Q: What chemical problem does this site pose?

A: The target, a four-helix bundle protein from Luteitalea, offers a mostly helical surface where leucine, methionine and aromatic side chains lie among aspartates and arginines. A binder has to cover the greasy parts while satisfying the charged and polar groups beside them.

Q: The binder is a nanobody, and both chains are numbered sequentially.

The target sequence is: MDIKSFRDLDVWRTSMDLARRVYTATSRLPWPHRNEIGAQMRRASVSAPSNLAEGFRQGSLRAYTRHVRIAAGSMAELETQAQLATDLTLWPPEDGAEVKDLAVRTSQMLTALALSLEARSELRRRPR

The starting design is: EVQLVESGGGLVQAGGSLRLSCVASGITFRNHMMAWYRQPPGNERDWVATIDGSLIIYADSVKGRFTVSRDNAKNTLYLQMNSLEPEDTATYYCWDFRNNIWGQGTLVTVSS

A model of the two together, with the target as the first chain:
């Protein structure tokens, strides 16, 4: 049986694209924000695909479910940080909108996936 | 414009089988995270199955009876439904998570 790769997961690819966009957008933040809130945004953005890869490689749906939820939490952090940077006019509004739109999309994918995985786990517990 | 079109619904007797198709146009959905949902008459949409890469997850109510597959050459997602029960009566929708796009649905009616 071949080992399945997390690189084939659309949710992983989407979260990697988000991380790349966050790195590009935060590079345009002025000092000191680039090295403060910008660094936090970068860490949150990398956390999502890292957790997806880790959870998937552990090979159980329970482990994957837990890591999907962690990834979703990182997207909530990123959305908050991007909104704050936009509210304080720290970056061009188009950069903020791009990061926010992709983070929301990634969060929707992660949340829908988590709900699917959790529904299955609860039903398994119910029968016996 | 990106569209999803479901087909293959119809009237079938309990115990029967149907194969639903979801064809994407305007974009290739190869490797997209996709799902099947169903909406029974007068009820909310219920999750049926999710596919992402090699990962396929089924709702317990359909596990063992329904099978999801994908044909990338035809840009089509399938739902093979066996051992149908009256409770499976619903409008079935496919969903592309990446584009946040639903199809218009195909009605499945299972008579007892």
């Amino acid at each position: 049986m071949d080992i399945k790769s997390f690189r084939d997961l659309d949710v992983w690819r989407t979260s990697m694209d988000l991380a790349r966009r966050v790195y590009t957008a935060t590079s345009r933040l002025p000092w000191p924000h680039r090295n403060e809130i910008g660094a936090q945004m970068r860490r949150a953005s990398v956390s999502a695909p890292s957790n997806l890869a880790e959870g998937f490689r552990q090979g159980s749906l329970r482990a994957y479910t837990r890591h999907v939820r962690i990834a979703a939490g990182s997207m909530a952090e990123l959305e908050t940080q991007a909104q704050l940077a936009t509210d304080l006019t720290l970056w061009p509004p188009e950069d903020g909108a791009e990061v926010k739109d992709l983070a929301v999309r990634t969060s929707q994918m992660l949340t829908a996936l988590a709900l699917s995985l959790e529904a299955r786990s609860e039903l398994r517990r119910r029968p016996r | 414009e990106v569209q999803l079109v479901e087909s293959g619904g119809g009237l079938v007797q309990a115990g029967g089988s149907l194969r639903l198709s979801c064809v994407a146009s305007g974009i290739t959905f190869r490797n997209h995270m996709m799902a099947w949902y169903r909406q029974p008459p007068g009820n909310e949409r219920d999750w049926v199955a999710t596919i992402d890469g090699s990962l396929i997850i089924y709702a317990d109510s359909v596990k063992g009876r329904f099978t999801v597959s994908r044909d990338n050459a035809k840009n089509t997602l399938y739902l093979q439904m066996n051992s149908l029960e009256p409770e499976d009566t619903a409008t079935y929708y496919c969903w592309d998570f990446r584009n946040n796009i639903w199809g218009q649905g195909t009605l499945v009616t299972v008579s007892s």

How far can the answers be trusted?

A: All structures and binding effects here are computed estimates that still need experimental confirmation. Each variant is built on, and compared with, the best design so far, called the working design.

Q: The binder's Asn31, in CDR1, only grazes target Asp10 and Arg13. Does Asn31Lys do anything to binding at all?

A: Yes, it is predicted to weaken it. Lys31 lies against Arg13 and makes a backbone hydrogen bond to it, while binder Lys63 gains contact with target Arg120. Bringing positive charges together may cost more than these contacts return. Asn31 stays.

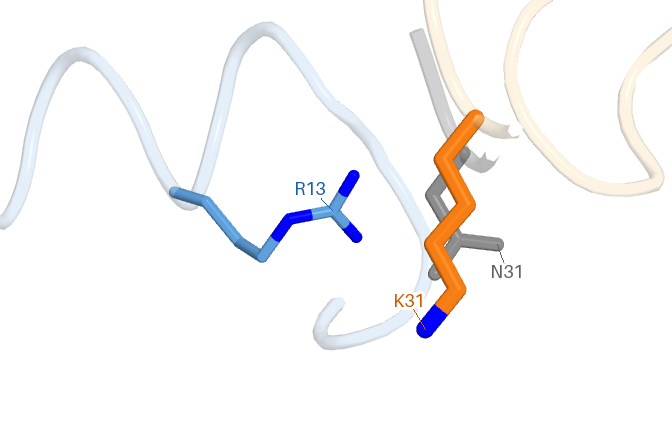
Asn31Lys is shown beside target Arg13, with the old side chain gray, the new one orange and target residues blue. Throughout, dashed lines are the polar contacts of just the one model drawn; the text follows the consensus of the predictions, so the two can differ.

Q: In CDR2, binder Gly53 brushes target Asp8, and binder Ser54 brushes target Lys4 and Phe56. Is Gly53Asn with Ser54Lys deleterious to binding?

A: Yes, the pair is predicted to be deleterious and is dropped. Asn53 rests on Asp8 and hydrogen-bonds to its backbone, while Lys54 hardly reaches target Asp2. The loop may need glycine's conformational freedom, but the two edits cannot be separated.

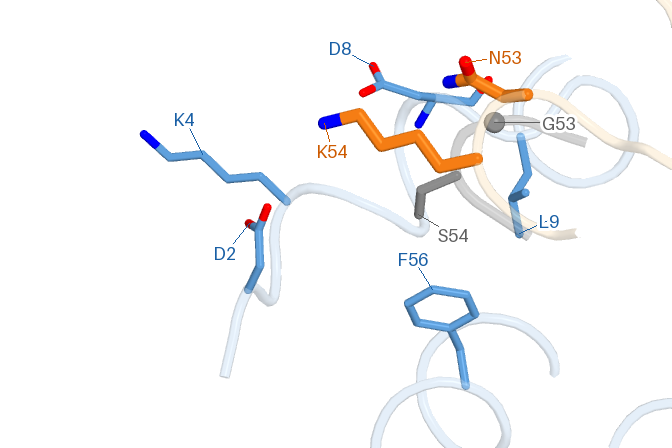
Gly53Asn and Ser54Lys are shown with target Asp2, Lys4, Asp8, Leu9 and Phe56.

Q: Binder Phe97, in CDR3, sits against target Ala112. Does Phe97Leu leave binding unchanged?

A: No, predicted binding goes up by a large margin. Leu97 contacts target Met109 instead. A smaller aliphatic side chain probably fits against this helix more easily than a rigid ring, while keeping the contact hydrophobic. Leu97 enters the working design.

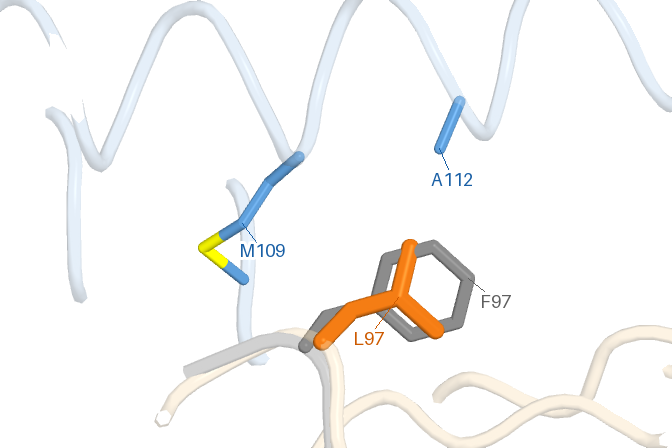
Phe97Leu is shown with target Met109 and Ala112.

Q: Binder Ile57, in CDR2, leans on target Leu117 and Arg120. Does Ile57Met do anything to binding?

A: Yes, it greatly weakens it in the prediction. Met57 keeps Leu117 and reaches target Leu113 and Ser116, but leaves Arg120; binder Leu97 adds target Ala112. Isoleucine's compact, branched shape may suit this spot better than a flexible chain, so it stays.

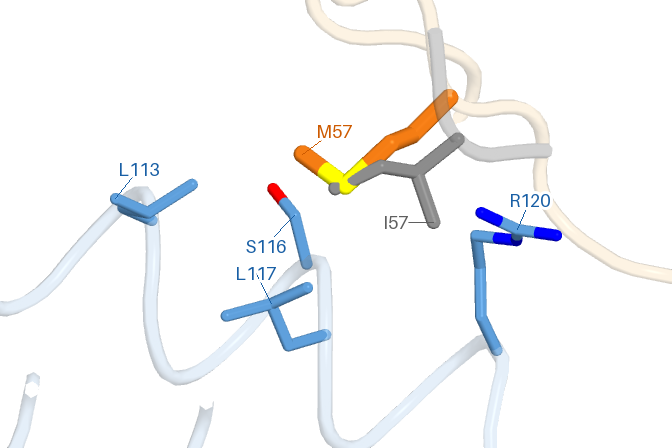
Ile57Met is shown with target Leu113, Ser116, Leu117 and Arg120.

Q: Binder Gly53 lies just within reach of target Asp8, and Asn99 in CDR3 has no lasting target contact. Is Gly53Asp with Asn99Thr deleterious?

A: Yes, it is predicted to be strongly so, and neither edit is kept. The complex has no reliable modelled arrangement, so there are no new contacts to read. A carboxylate near Asp8 could be repelled, though Thr99 may also contribute.

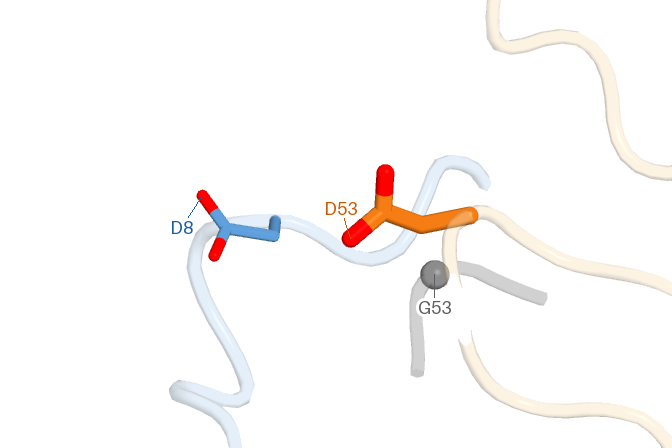
Gly53Asp is shown with target Asp8.

Q: Binder Ile57 touches target Leu117 and Arg120. Arg98 in CDR3 forms a salt bridge with target Asp10, touches Met109 and lies near the like-charged Arg13. Does Ile57Pro with Arg98Lys leave binding unchanged?

A: No, computed binding falls steeply. Pro57 retains only Leu117. Lys98 keeps the salt bridge and Met109, adding a hydrogen bond to target Thr14 and a backbone one to target Arg105. Proline could distort the binder's backbone, but neither edit is isolated, and both are discarded.

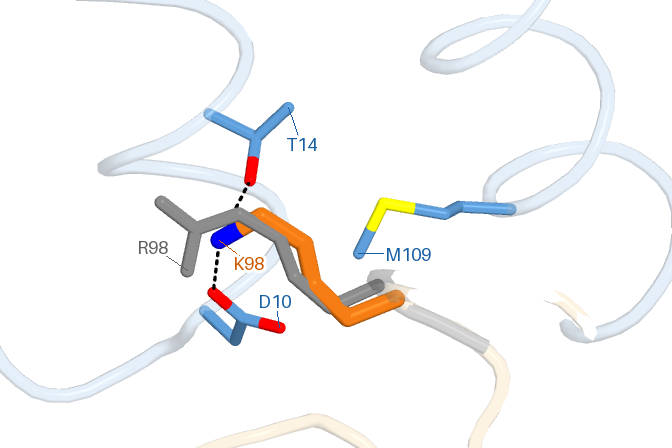
Arg98Lys is shown with target Asp10, Thr14 and Met109.

Q: Binder Gly53 skims target Asp8, and Leu55 in CDR2 rests on target Tyr64. Does Gly53Arg with Leu55Met affect binding at all?

A: Yes, it is expected to weaken it greatly. Arg53 contacts Asp8 and hydrogen-bonds to its backbone, but approaches target Arg13. Met55 trades Tyr64 for target Leu9 and Leu113, and binder Leu97 gains target Ala112. Charge repulsion, the missing glycine or the lost tyrosine contact could each matter. The working design stands.

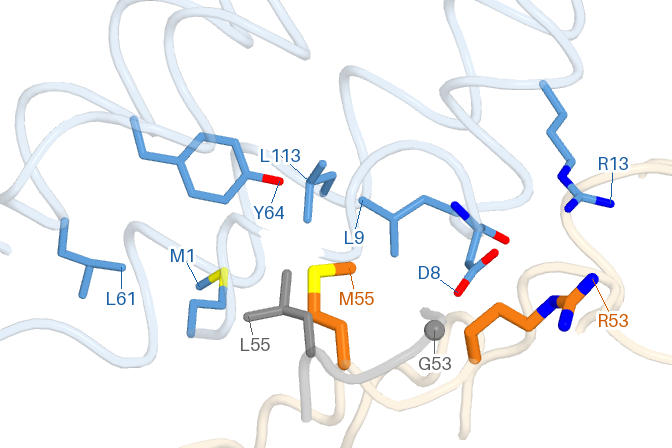
Gly53Arg and Leu55Met are shown with target residues including Asp8, Leu9, Arg13, Tyr64 and Leu113.

Q: Binder Leu97 and Arg98 both touch target Met109, and Arg98 pairs with target Asp10. Is Leu97Trp with Arg98Val deleterious?

A: Yes, severely in the prediction, which yields no dependable complex. Tryptophan puts bulk where leucine already does better than phenylalanine, and valine cannot make a salt bridge. Either could be responsible, and neither is kept.

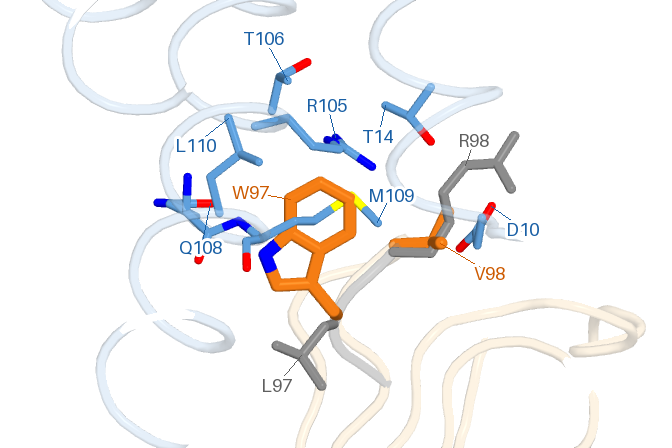
Leu97Trp and Arg98Val are laid onto the earlier design's pose, near target Asp10, Thr14, Arg105, Gln108 and Met109.

Q: Binder Leu55 contacts target Tyr64, and binder Leu97 contacts target Met109. Does Leu55Phe with Leu97Val leave binding unchanged?

A: No, predicted binding goes up. Phe55 nestles among target Phe56, Leu61, Tyr64 and Leu117, while Val97 keeps Met109. Binder Ser54 gains a hydrogen bond to target Asp8, and binder Ile57 reaches Leu61. The ring plausibly fills this hydrophobic patch more completely, although the gain belongs to the pair. Both edits join the working design.

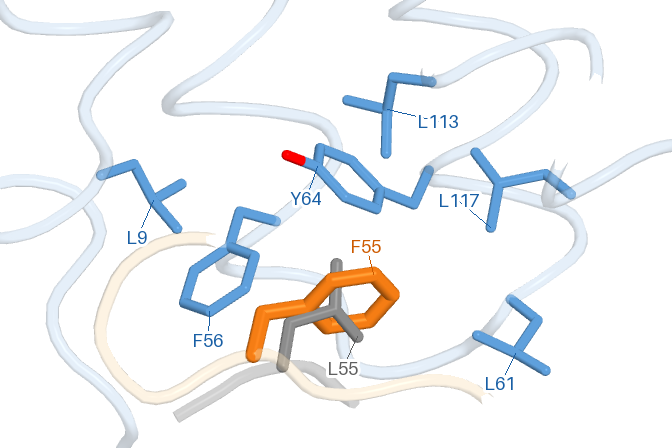
Leu55Phe is shown with target Leu9, Phe56, Leu61, Tyr64, Leu113 and Leu117.

Q: Binder Asp52, in CDR2, lies against target Leu9 and Asp10 and hydrogen-bonds to the backbone of Asp10 and Val11. Binder Arg98 bridges to Asp10 and touches target Met109. Does Asp52Arg with Arg98Tyr do anything to binding?

A: Yes, it is predicted to weaken it sharply, and no convincing complex emerges. Arginine cannot accept hydrogen bonds as aspartate does, and tyrosine lacks the charge to pair with Asp10. Both polar attachments to that region are probably lost, so the variant is set aside.

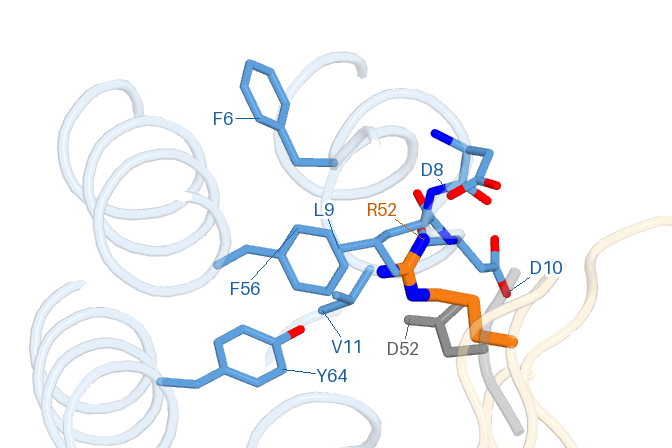
Asp52Arg is laid onto the earlier design's pose, near target Asp8, Leu9, Asp10 and Val11.

Q: With binder Asp52 holding that same target backbone, is Asp52Thr alone deleterious?

A: Yes, the predicted loss is large, and the binder's placement is uncertain. Threonine is small and polar, but its hydroxyl probably cannot replace a carboxylate accepting hydrogen bonds from neighbouring backbone NH groups. Asp52 stays.

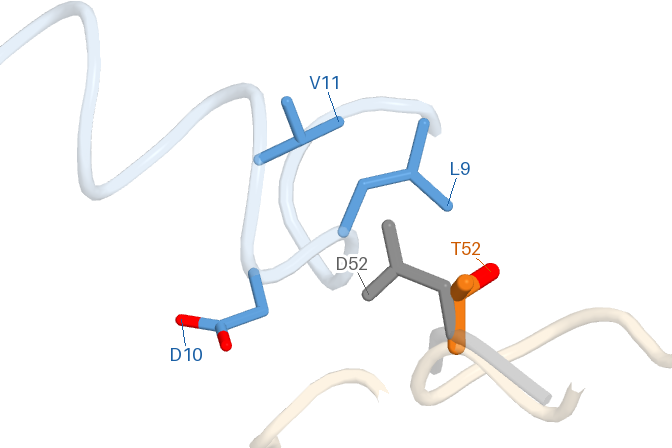
Asp52Thr is laid onto the earlier design's pose, beside target Leu9, Asp10 and Val11.

Q: In CDR1, binder His32 grazes target Asp10. Binder Met33 makes a backbone hydrogen bond to Asp10 and touches target Val11, Met109 and Leu113. Does His32Lys with Met33Leu leave binding unchanged?

A: Yes, predicted binding is about the same. Lys32 remains peripheral, and Leu33 keeps the backbone bond and Met109. The Val11 and Leu113 contacts go, as do binder Ser54's bond to target Asp8 and binder Arg98's salt bridge. The contacts do not explain why this costs so little. The working design is retained.

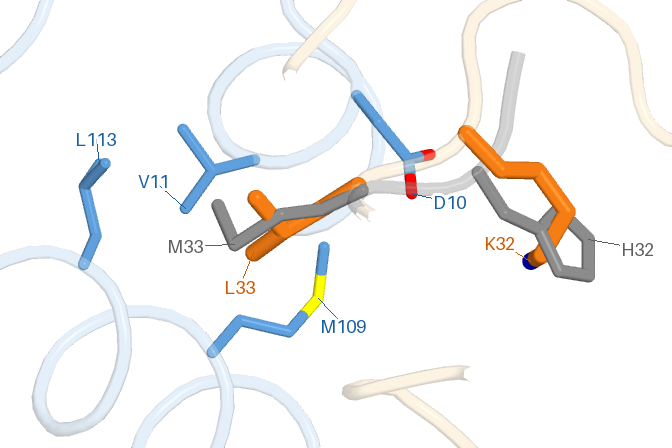
His32Lys and Met33Leu are shown with target Asp10, Val11, Met109 and Leu113.

Q: Binder Gly53 makes only glancing contact with target Asp8. Does Gly53Glu by itself do anything to binding?

A: Yes, it weakens modelled binding greatly and is dropped. Glu53 presses against Asp8, binder Ser54 loses its bond there, and binder Phe55 loses target Leu61 and Leu117. Repulsion may contribute, but variants with neutral or positive residues here also fare worse, albeit with other edits. That suggests any side chain may unsettle the loop.

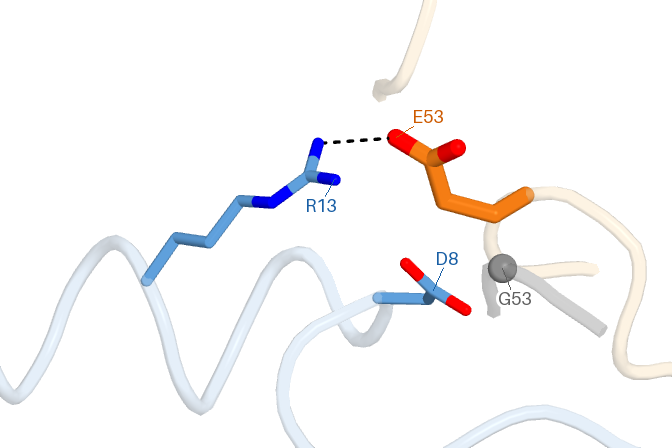
Gly53Glu is shown with target Asp8 and Arg13.

Q: Binder Asp52 bonds to the backbone of target Asp10 and Val11, and Asn100 in CDR3 touches target Gln108. Is Asp52Met with Asn100Asp deleterious?

A: Yes, heavily so in the prediction, and both are left behind. Met52 touches target Leu9 and Leu113 without the backbone bonds, while Asp100 keeps Gln108. Binder Phe55 loses target Leu61 and Leu117, and the contacts of binder Met33 and Arg98 shift. Given the threonine result, losing Asp52 is the likelier cause.

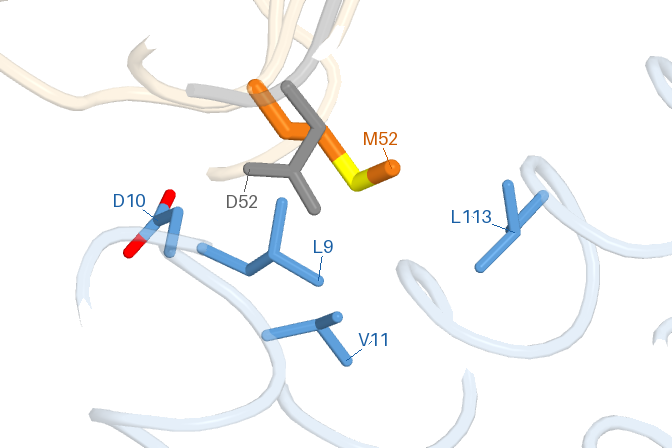
Asp52Met is shown with target Leu9, Asp10, Val11 and Leu113.

Q: Does Asp52Tyr, at that same binder position against target Leu9, Asp10 and Val11, leave binding unchanged?

A: No, predicted binding drops a long way, with no trustworthy arrangement of the chains. Large or small, the replacements tried all lack the carboxylate, which is probably what this stretch of backbone needs. Asp52 remains.

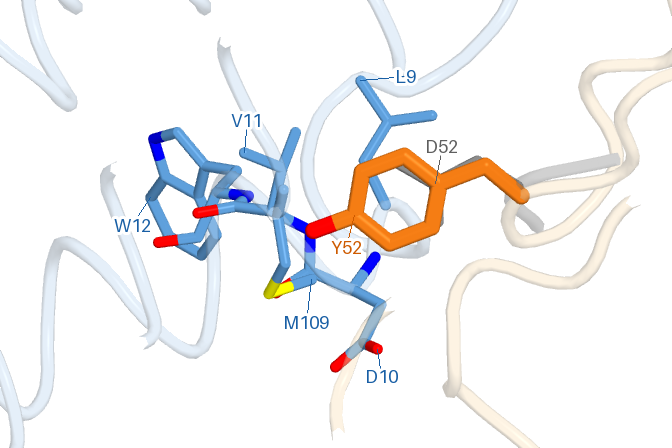
Asp52Tyr is laid onto the earlier design's pose, near target Leu9, Asp10, Val11, Trp12 and Met109.

Q: Binder Phe55 sits among target Phe56, Leu61, Tyr64 and Leu117. Does Phe55Ile do anything to binding?

A: Yes, it is predicted to weaken it. Ile55 keeps Phe56 and Tyr64 and gains target Leu9, but loses both original leucines. Binder Ser54, Ile57 and Asp60 also lose their links to target Asp8, Leu61 and Arg120, respectively. A broad ring seems to span this patch better, so Phe55 stays.

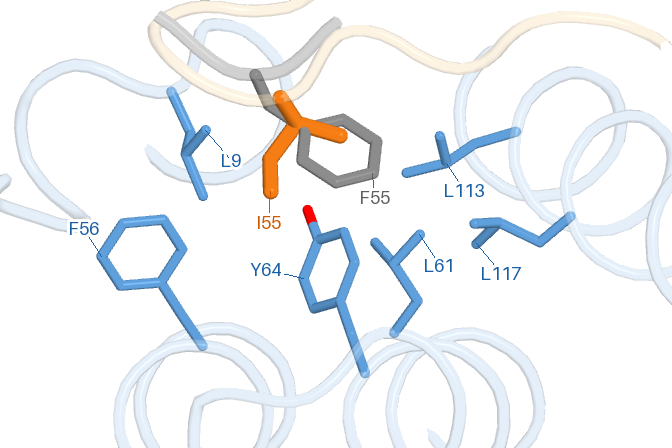
Phe55Ile is shown with target Leu9, Phe56, Leu61, Tyr64, Leu113 and Leu117.

Q: Binder Tyr58, in CDR2, scarcely meets target Arg120. Is Tyr58Lys deleterious?

A: No, it is predicted to be roughly neutral. Lys58 makes a backbone hydrogen bond to Arg120, and binder Ser54 gains contact with target Lys4. The side chain at 58 probably contributes little to the interface, and the edit is not adopted.

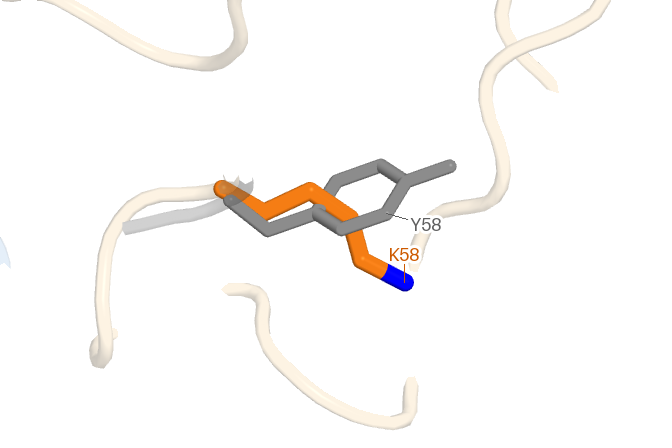
Tyr58Lys is shown, with no target residue close enough to be drawn.

Q: Which design comes out best overall?

A: The one carrying Leu55Phe and Phe97Val, the latter reached by way of leucine. It is predicted to bind far better than the start, with a confidently modelled interface.

Its sequence is: EVQLVESGGGLVQAGGSLRLSCVASGITFRNHMMAWYRQPPGNERDWVATIDGSFIIYADSVKGRFTVSRDNAKNTLYLQMNSLEPEDTATYYCWDVRNNIWGQGTLVTVSS

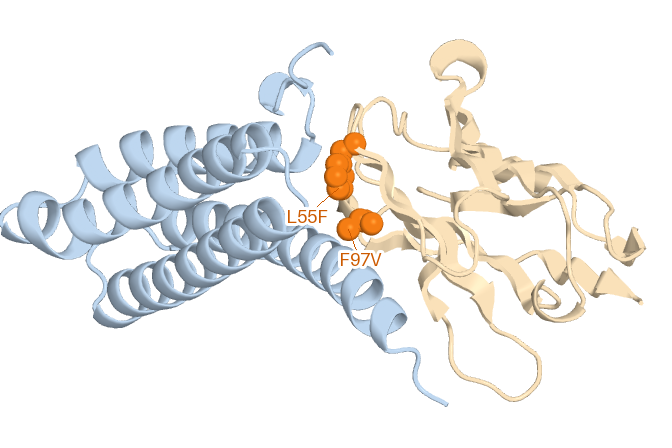
The final complex is shown with the target pale blue, the binder pale orange and the changed side chains, Phe55 and Val97, as orange spheres.

Q: What does this target want from a binder?

A: The predictions favor aspartate at binder position 52, bonding to the backbone of target Asp10 and Val11, with glycine beside it. They favor an aromatic ring at 55 for the patch around target Tyr64, isoleucine at 57 against target Leu61, Leu117 and Arg120, and a modest aliphatic side chain at 97 against target Met109.

Binder Arg98 pairs with target Asp10, though it is never changed alone. Binder Met33 and Trp95 add hydrophobic contact, Trp47 and Thr50 hydrogen-bond to target Ser116, and binder Asp60 pairs with target Arg120.

The predictions argue against replacing the binder's Asp52 or Gly53, placing a large ring at 97 or methionine at 57, and bringing a positive charge toward target Arg13. Extra contacts alone are a poor guide, since several variants gain them and are still predicted to bind less well.